# A nanobody against a DUF4829 protein from Lachnospira eligens

The target's chain ended in a tyrosine, a residue that offers an aromatic ring for nonpolar contact and a hydroxyl for hydrogen bonding, here with the backbone of the chain end alongside. It belonged to a DUF4829 domain-containing protein from Lachnospira eligens, and the sequence used may cover just one domain.

Target sequence: MEDAVKVIKRKFKHMKGFELHKVYFVDDEFSESTLQAVNAKGKKQGWTEKFTQVVYFQTDFQTPIKESDINNPEWEANTEYIHYGWTLARSDGGKWRIISEGY

Starting nanobody: QVQLQESGGGLVQAGGSLRLSCAASGRTFNIKAMGWYRQAPGKERELVATISAGGSEDYADSVRGRFTIARDNAKNTVYLQMNSLNPEDTAVYYCNAIQRNLITDELTNYWGQGTQVTVSS

Structure prediction before any mutation:
């Protein structure tokens, strides 16, 4: 759980000009249907693990002023994104992988 | 579940202004977009304005330049400032929210109960 938040904090640390303002823990859903959907999505992304744990959380973050520093085509420059969602999953004792993000 | 509550409707003379509000409550995470629709008697519901979570706005041609949509993400509230109102704007105005499931990408629409706006000449 804390390790999952560190994955997002590390991601923002490496993005030039971005500011991470707030992190909200939302839920750690384990329903069988949720796990099936997460594993299907992870397989499409090339992950080989069988995911057994899922966590949802949100962030508030500011994008950089320079459009050339934007590293996601869905993001606008100089914009604050509030309650932006993140879905992470892992296998037993494994690393947390970002499976989905956005609104 | 997301619940939407509109307020701010009423009776106004032509040329006047009104400000509609819509507060979202419940499980309000992953709200992709919010907006306003309206329905006049005998007509189908039509889009008035939308605003995405990132702040991108879109307006029906009939209201462009007169209406402004805005949001307050901290309050999960969207507003519609309606200026230079004319009798053709008379309708029930409905708040809409679109929630996306981040895993399946399925969209769910939520609607408010509507608030009456009446513009007299």
């Amino acid at each position: 759980m804390e390790d999952a938040v560190k994955v997002i904090k590390r991601k923002f640390k490496h993005m030039k000009g971005f500011e991470l303002h707030k992190v909200y823990f939302v839920d750690d859903e384990f329903s069988e249907s949720t796990l099936q959907a997460v594993n299907a999505k992870g397989k499409k992304q090339g992950w080989t693990e069988k995911f057994t744990q899922v966590v949802y959380f949100q962030t508030d973050f500011q994008t950089p002023i320079k459009e050339s520093d934007i590293n996601n085509p869905e993001w606008e420059a100089n914009t604050e994104y509030i309650h932006y969602g993140w879905t992470l999953a892992r296998s037993d004792g494994g690393k947390w992988r970002i499976i989905s993000e956005g609104y | 579940q997301v619940q939407l509550q509109e307020s701010g409707g009423g009776l106004v003379q032509a040329g006047g202004s009104l400000r509609l509000s819509c507060a979202a409550s419940g499980r309000t995470f992953n709200i992709k977009a919010m907006g306003w629709y309206r329905q006049a008697p005998g007509k189908e519901r039509e889009l008035v304005a939308t605003i995405s979570a990132g702040g991108s706005e879109d307006y029906a041609d009939s209201v462009r330049g007169r209406f402004t949509i805005a949001r307050d993400n901290a309050k999960n509230t969207v507003y519609l400032q309606m200026n230079s109102l004319n009798p053709e704007d008379t309708a029930v105005y409905y708040c809409n929210a679109i929630q996306r499931n981040l895993i399946t990408d399925e969209l769910t629409n939520y609607w408010g109960q509507g608030t009456q706006v009446t513009v007299s000449s």

Every structure, and every verdict on whether a change helped, hurt or spared binding, came from computation rather than experiment. Each round made a change to the reference, meaning the best design up to then, and was compared with it. Numbering runs sequentially along each chain and follows no antibody scheme. Changes always refer to the nanobody, whose binding loops are CDR1, CDR2 and CDR3.

## Across the three loops

Round 1 made G54->S in CDR2, and predicted affinity stayed about level. Serine adds a small polar side chain where glycine has none. Neither the starting nanobody nor the variant could be placed reliably on the target, so there were no contacts to compare. The start remained the reference.

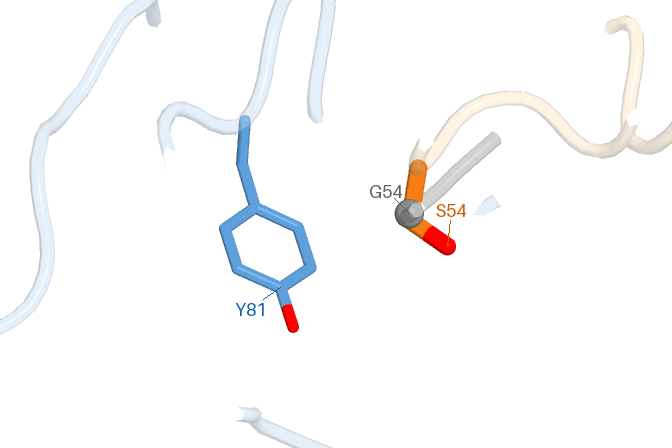
G54->S shown with target Y81, with the old side chain in gray, the new one in orange and target residues in blue, as in all the close-ups. These views use one predicted model apiece and draw its polar contacts as dashes; the description keeps to bonds found in a majority of the models.

In round 2, R100->K in CDR3 decreased predicted affinity. Lysine keeps the positive charge but lacks arginine's flat guanidinium group, which can donate several hydrogen bonds at once. That difference may have mattered, though the binding mode was still too uncertain to tell.

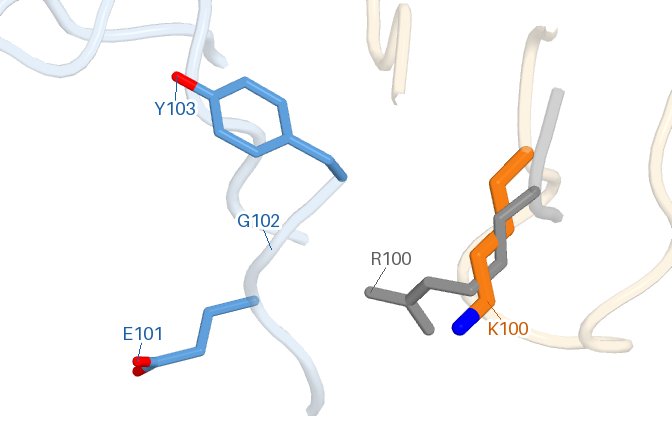
R100->K shown with target E101, G102 and Y103.

Predicted affinity also fell in round 3, with D105->I in CDR3. A negatively charged side chain became a branched hydrocarbon. With both designs lacking a dependable placement, no contact explained the loss.

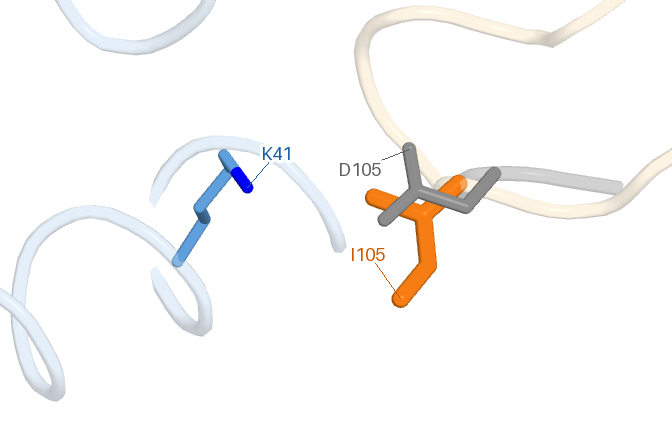
D105->I shown with target K41.

Round 4 tried F29->I in CDR1 and left predicted affinity essentially unchanged. The position stayed hydrophobic while losing its ring, and the nanobody's position on the target remained unresolved.

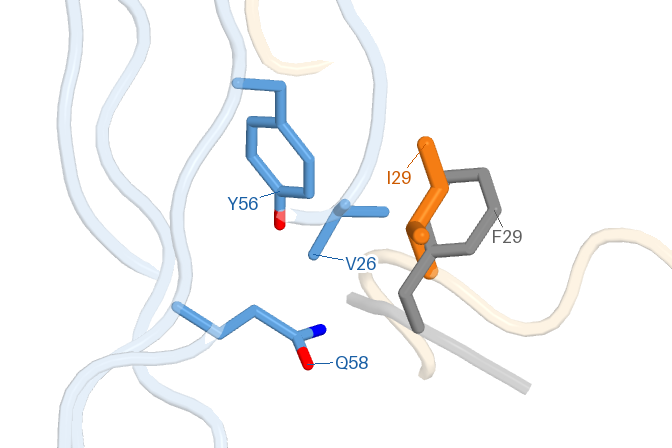
F29->I shown with target V26, Y56 and Q58.

R100->S, in round 5, lowered predicted affinity. Serine gives up both the charge and the reach of arginine. Again there was no trustworthy complex to inspect, but two quite different replacements had now fared worse than arginine.

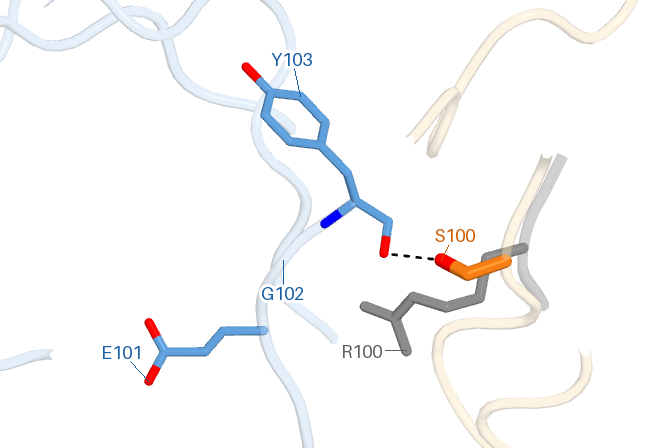
R100->S shown with target E101, G102 and Y103.

Round 6 brought F29->Y, with no appreciable effect on predicted affinity. Adding a hydroxyl to the ring did not settle the binding mode either. None of these changes was kept.

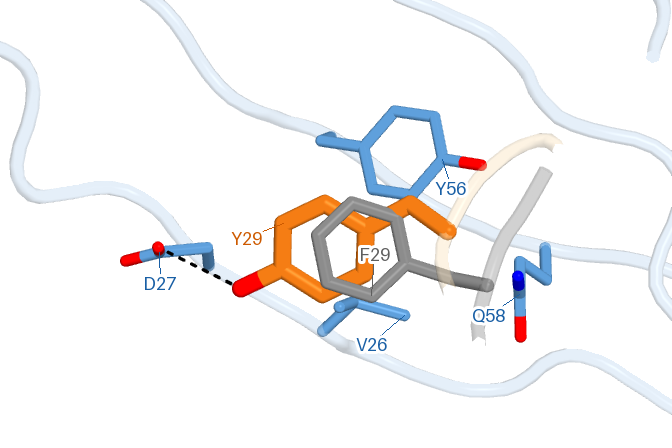
F29->Y shown with target V26, D27, Y56 and Q58.

## CDR3 and the target's chain end

In round 7, L102->P in CDR3 produced a large increase in predicted affinity and became part of the reference. The previously unplaced nanobody now adopted a well-defined position. Its P102 lay against target Y56, and the backbone at that position hydrogen bonded to target S100.

Proline's ring restricts the backbone and presents a compact nonpolar surface that sits well against aromatic residues. A plausible reading is that it held CDR3 in a shape suited to the target's strands while adding a contact of its own.

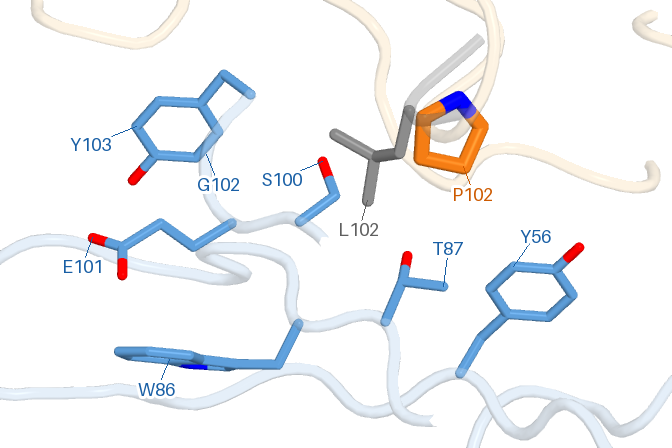
L102->P shown with target Y56, W86, T87, S100, E101, G102 and Y103.

Round 8 tested R100->Y, and predicted affinity dropped sharply. In the reference, the nanobody's R100 hydrogen bonded to the backbone of target G102 and Y103, the last two residues of the chain. With tyrosine, the complex could no longer be modelled with confidence. A rigid ring with a single hydroxyl was probably a poor substitute for a flexible, positively charged donor.

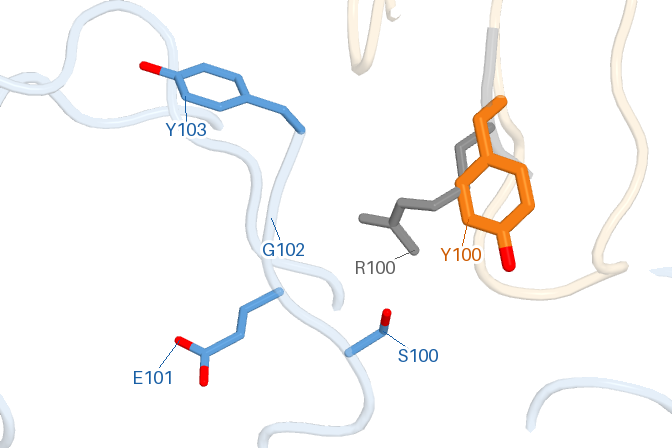
R100->Y shown with target S100, E101, G102 and Y103.

I103->L in CDR3, the change in round 9, preserved predicted affinity. The nanobody's I103 rested against A37 and V38 on a target helix, and leucine did the same. The two side chains are equal in size and differ in branching, a distinction this nonpolar patch seemed to tolerate. The reference kept isoleucine.

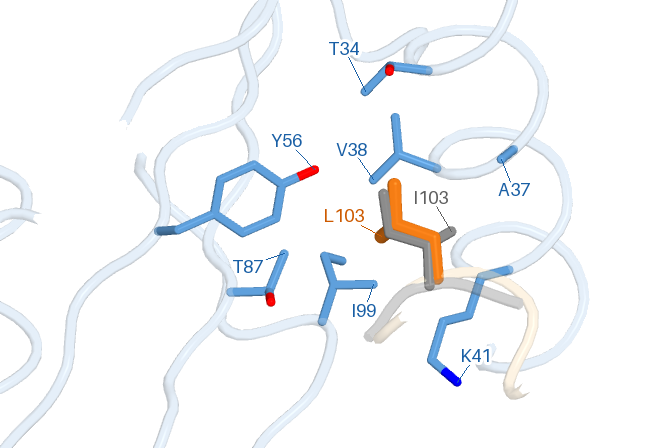
I103->L shown with target T34, A37, V38, K41, Y56, T87 and I99.

A large decrease in predicted affinity followed R100->L in round 10. Leucine's side chain cannot form hydrogen bonds, so it had no way to replace arginine's links to the backbone of target G102 and Y103. The nanobody lost its defined placement.

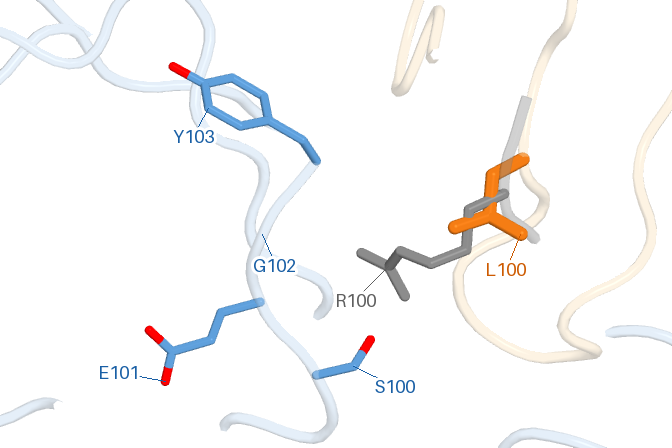
R100->L shown with target S100, E101, G102 and Y103.

Round 11 made R100->T, which likewise decreased predicted affinity steeply and left the binding mode uncertain. Threonine can donate a hydrogen bond, but it is short and uncharged. Taken with lysine, serine, tyrosine and leucine, it suggested that neither charge, polarity nor bulk was sufficient alone. The target's chain end appeared to need arginine's combination of reach and multiple donors.

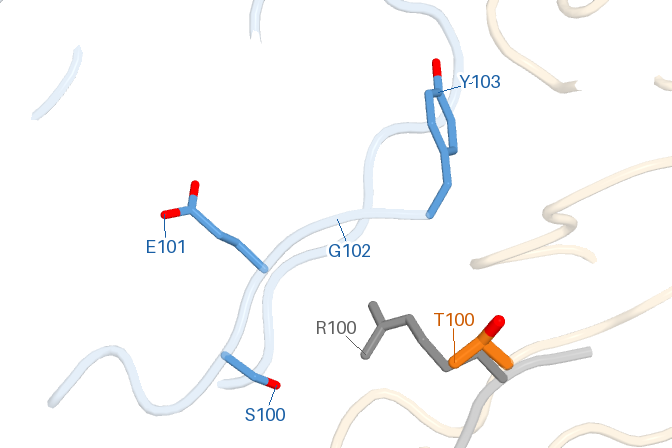
R100->T shown with target S100, E101, G102 and Y103.

## Around the terminal tyrosine

With K32->Y in CDR1, round 12 gave a large fall in predicted affinity. The nanobody's K32 had only grazed target Y103, yet the variant had no reliable placement. So faint a contact did not explain so large a loss. The ring may have crowded the target's chain end, or the lysine's charge may have mattered, and this round could not separate the two.

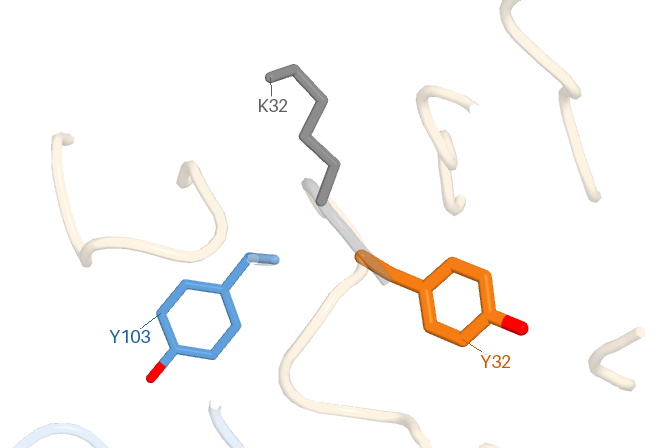
K32->Y, with the variant laid onto the earlier design's pose, shown with target Y103.

Round 13 introduced A53->G in CDR2. Predicted affinity increased greatly, and the change was carried forward. Alanine had pressed against target Y103, whereas glycine only brushed it. Elsewhere, the nanobody's R100 gained a hydrogen bond to target S100, its R27 lost a salt bridge to target D27, and its N30 stopped leaning on target Y103.

Removing a methyl group may have relieved crowding at the tyrosine, or glycine's backbone freedom may have let the loops settle differently. Either way, a design could give up contacts and still improve in the prediction.

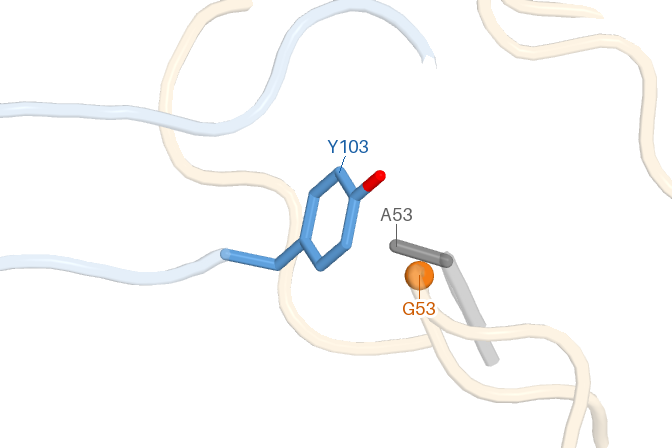
A53->G shown with target Y103.

In round 14, G54->L in CDR2 raised predicted affinity and joined the reference. The nanobody's G54 had made only glancing contact with target Y81 and Y103. Leucine nestled against both tyrosines and against target E74, probably covering aromatic surface that glycine had left open.

The neutral result with serine in round 1 fitted a need for nonpolar bulk, although it came from a design with no settled binding mode. Neighboring nanobody positions thus favored opposite things, with less side chain at 53 and more at 54.

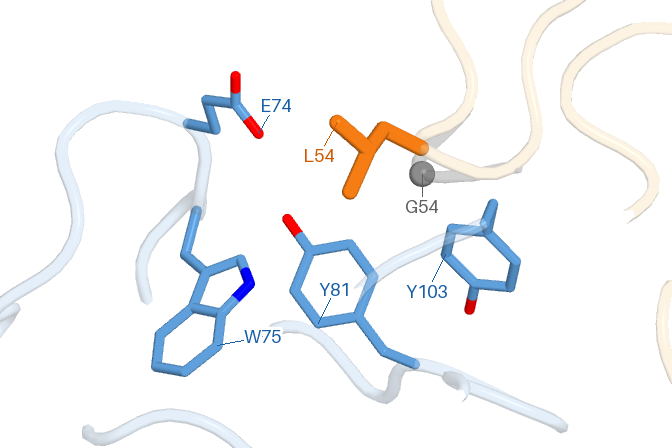
G54->L shown with target E74, W75, Y81 and Y103.

## The target's helix and strands

Round 15 made I103->V in CDR3, and predicted affinity decreased. Valine still touched target A37 and V38, and its backbone even gained a hydrogen bond to target K41, so the contacts alone did not account for the decline. Valine is one carbon smaller than isoleucine or leucine and probably filled the space beside the helix less completely.

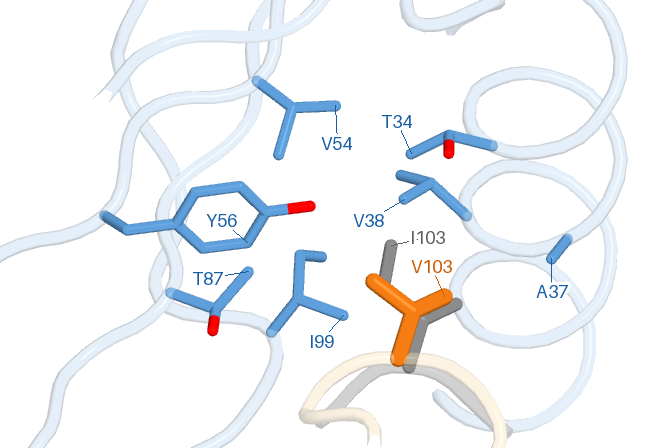
I103->V shown with target T34, A37, V38, V54, Y56, T87 and I99.

Predicted affinity held steady in round 16, with F29->V in CDR1. The nanobody's F29 lay across target V26 and Y56, while valine retained only the contact with V26. The ring's contact with Y56 therefore seemed dispensable, in keeping with the earlier indifference to isoleucine and tyrosine. Phenylalanine stayed in the reference.

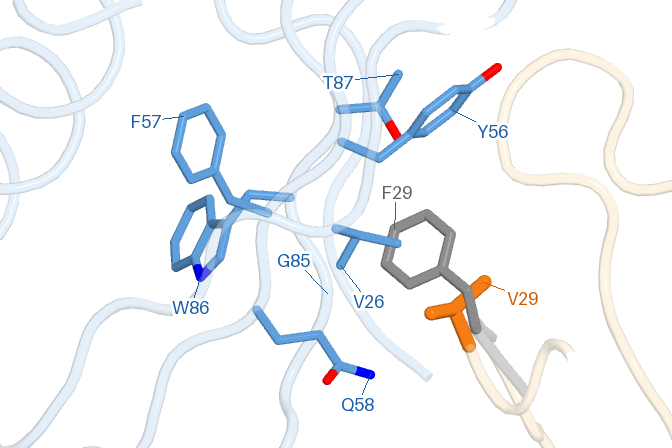
F29->V shown with target V26, Y56, F57, Q58, G85, W86 and T87.

N30->V in CDR1, tried in round 17, caused a large decrease in predicted affinity. The nanobody's N30 had hydrogen bonded to the backbone of target G102, and valine replaced that bond with nonpolar contacts to target Y56 and Y103. The nanobody's K32 and R100 also came to rest on target Y103, and its P102 gained a backbone hydrogen bond to target T87, while its R100 lost the bond to target S100.

The added contacts did not compensate. The likely lesson was that polar groups near the target's chain end need matching partners, since covering them with hydrocarbon takes away water and offers no hydrogen bond in return.

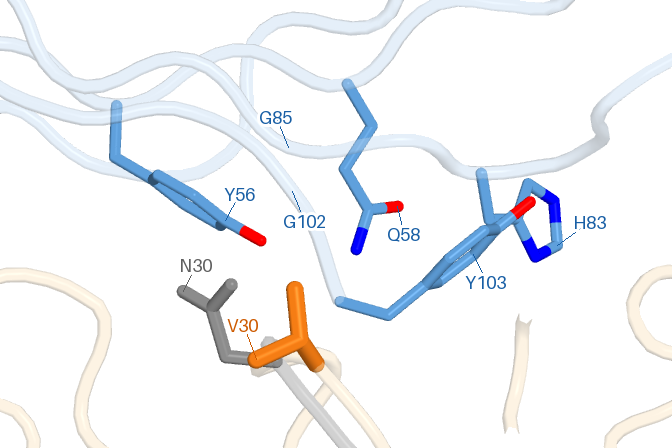
N30->V shown with target Y56, Q58, H83, G85, G102 and Y103.

Round 18 returned to I103->L, now with the CDR2 changes present, and predicted affinity was again about the same. Leucine kept the contacts with target A37 and V38 and extended to target T34, while the nanobody's P102 gained a backbone hydrogen bond to target K41. These additions brought no clear benefit, and the change was not kept.

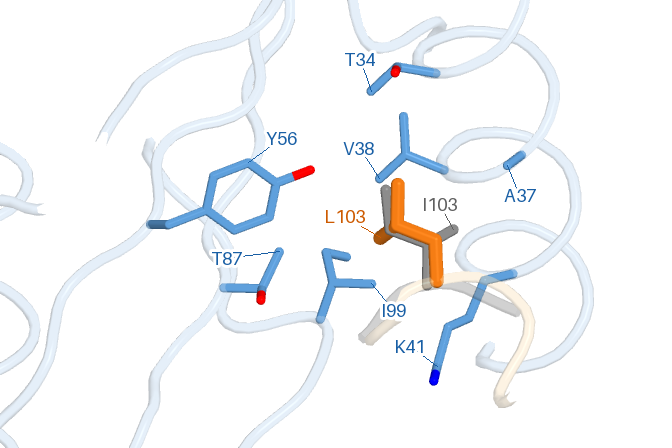
I103->L shown with target T34, A37, V38, K41, Y56, T87 and I99.

## The assembled interface

The best design was the one from round 14, carrying A53->G + G54->L + L102->P. Its predicted affinity was far higher than that of the start, and its interface was modelled with confidence.

Final nanobody: QVQLQESGGGLVQAGGSLRLSCAASGRTFNIKAMGWYRQAPGKERELVATISGLGSEDYADSVRGRFTIARDNAKNTVYLQMNSLNPEDTAVYYCNAIQRNPITDELTNYWGQGTQVTVSS

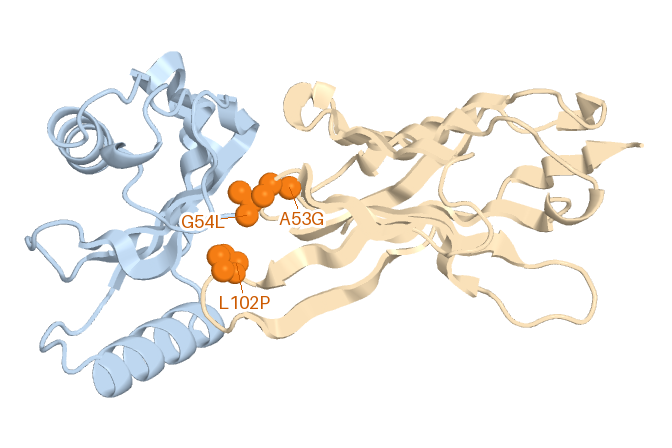
The whole final complex, with the target in pale blue, the nanobody in pale orange and the side chains that differ from the start as orange spheres.

The modelled interface centered on the target's chain end. The nanobody's N30 hydrogen bonded to the backbone of target G102, and its R100 to target S100 and the backbone of G102 and Y103. Its framework residue N73 touched target I82 and hydrogen bonded with target I82, H83 and Y103, while its R27 once more formed a salt bridge with target D27. Neither N73 nor R27 was varied, so their importance remained untested.

For this target, the predictions favored arginine at nanobody position 100 and asparagine at 30 as polar partners for the chain end. Around them they favored proline at 102 against target Y56, glycine at 53 beside target Y103, leucine at 54 across target E74, Y81 and Y103, and isoleucine or leucine at 103 against target A37 and V38. Nanobody position 29 tolerated several hydrophobic or aromatic side chains.

The predictions argued against replacing the nanobody's R100, putting valine at 30 or 103, or putting tyrosine at 32. On weaker evidence, from a design with no settled placement, they also disfavored isoleucine at 105. Throughout, well-matched side chains appeared to matter more than additional contacts.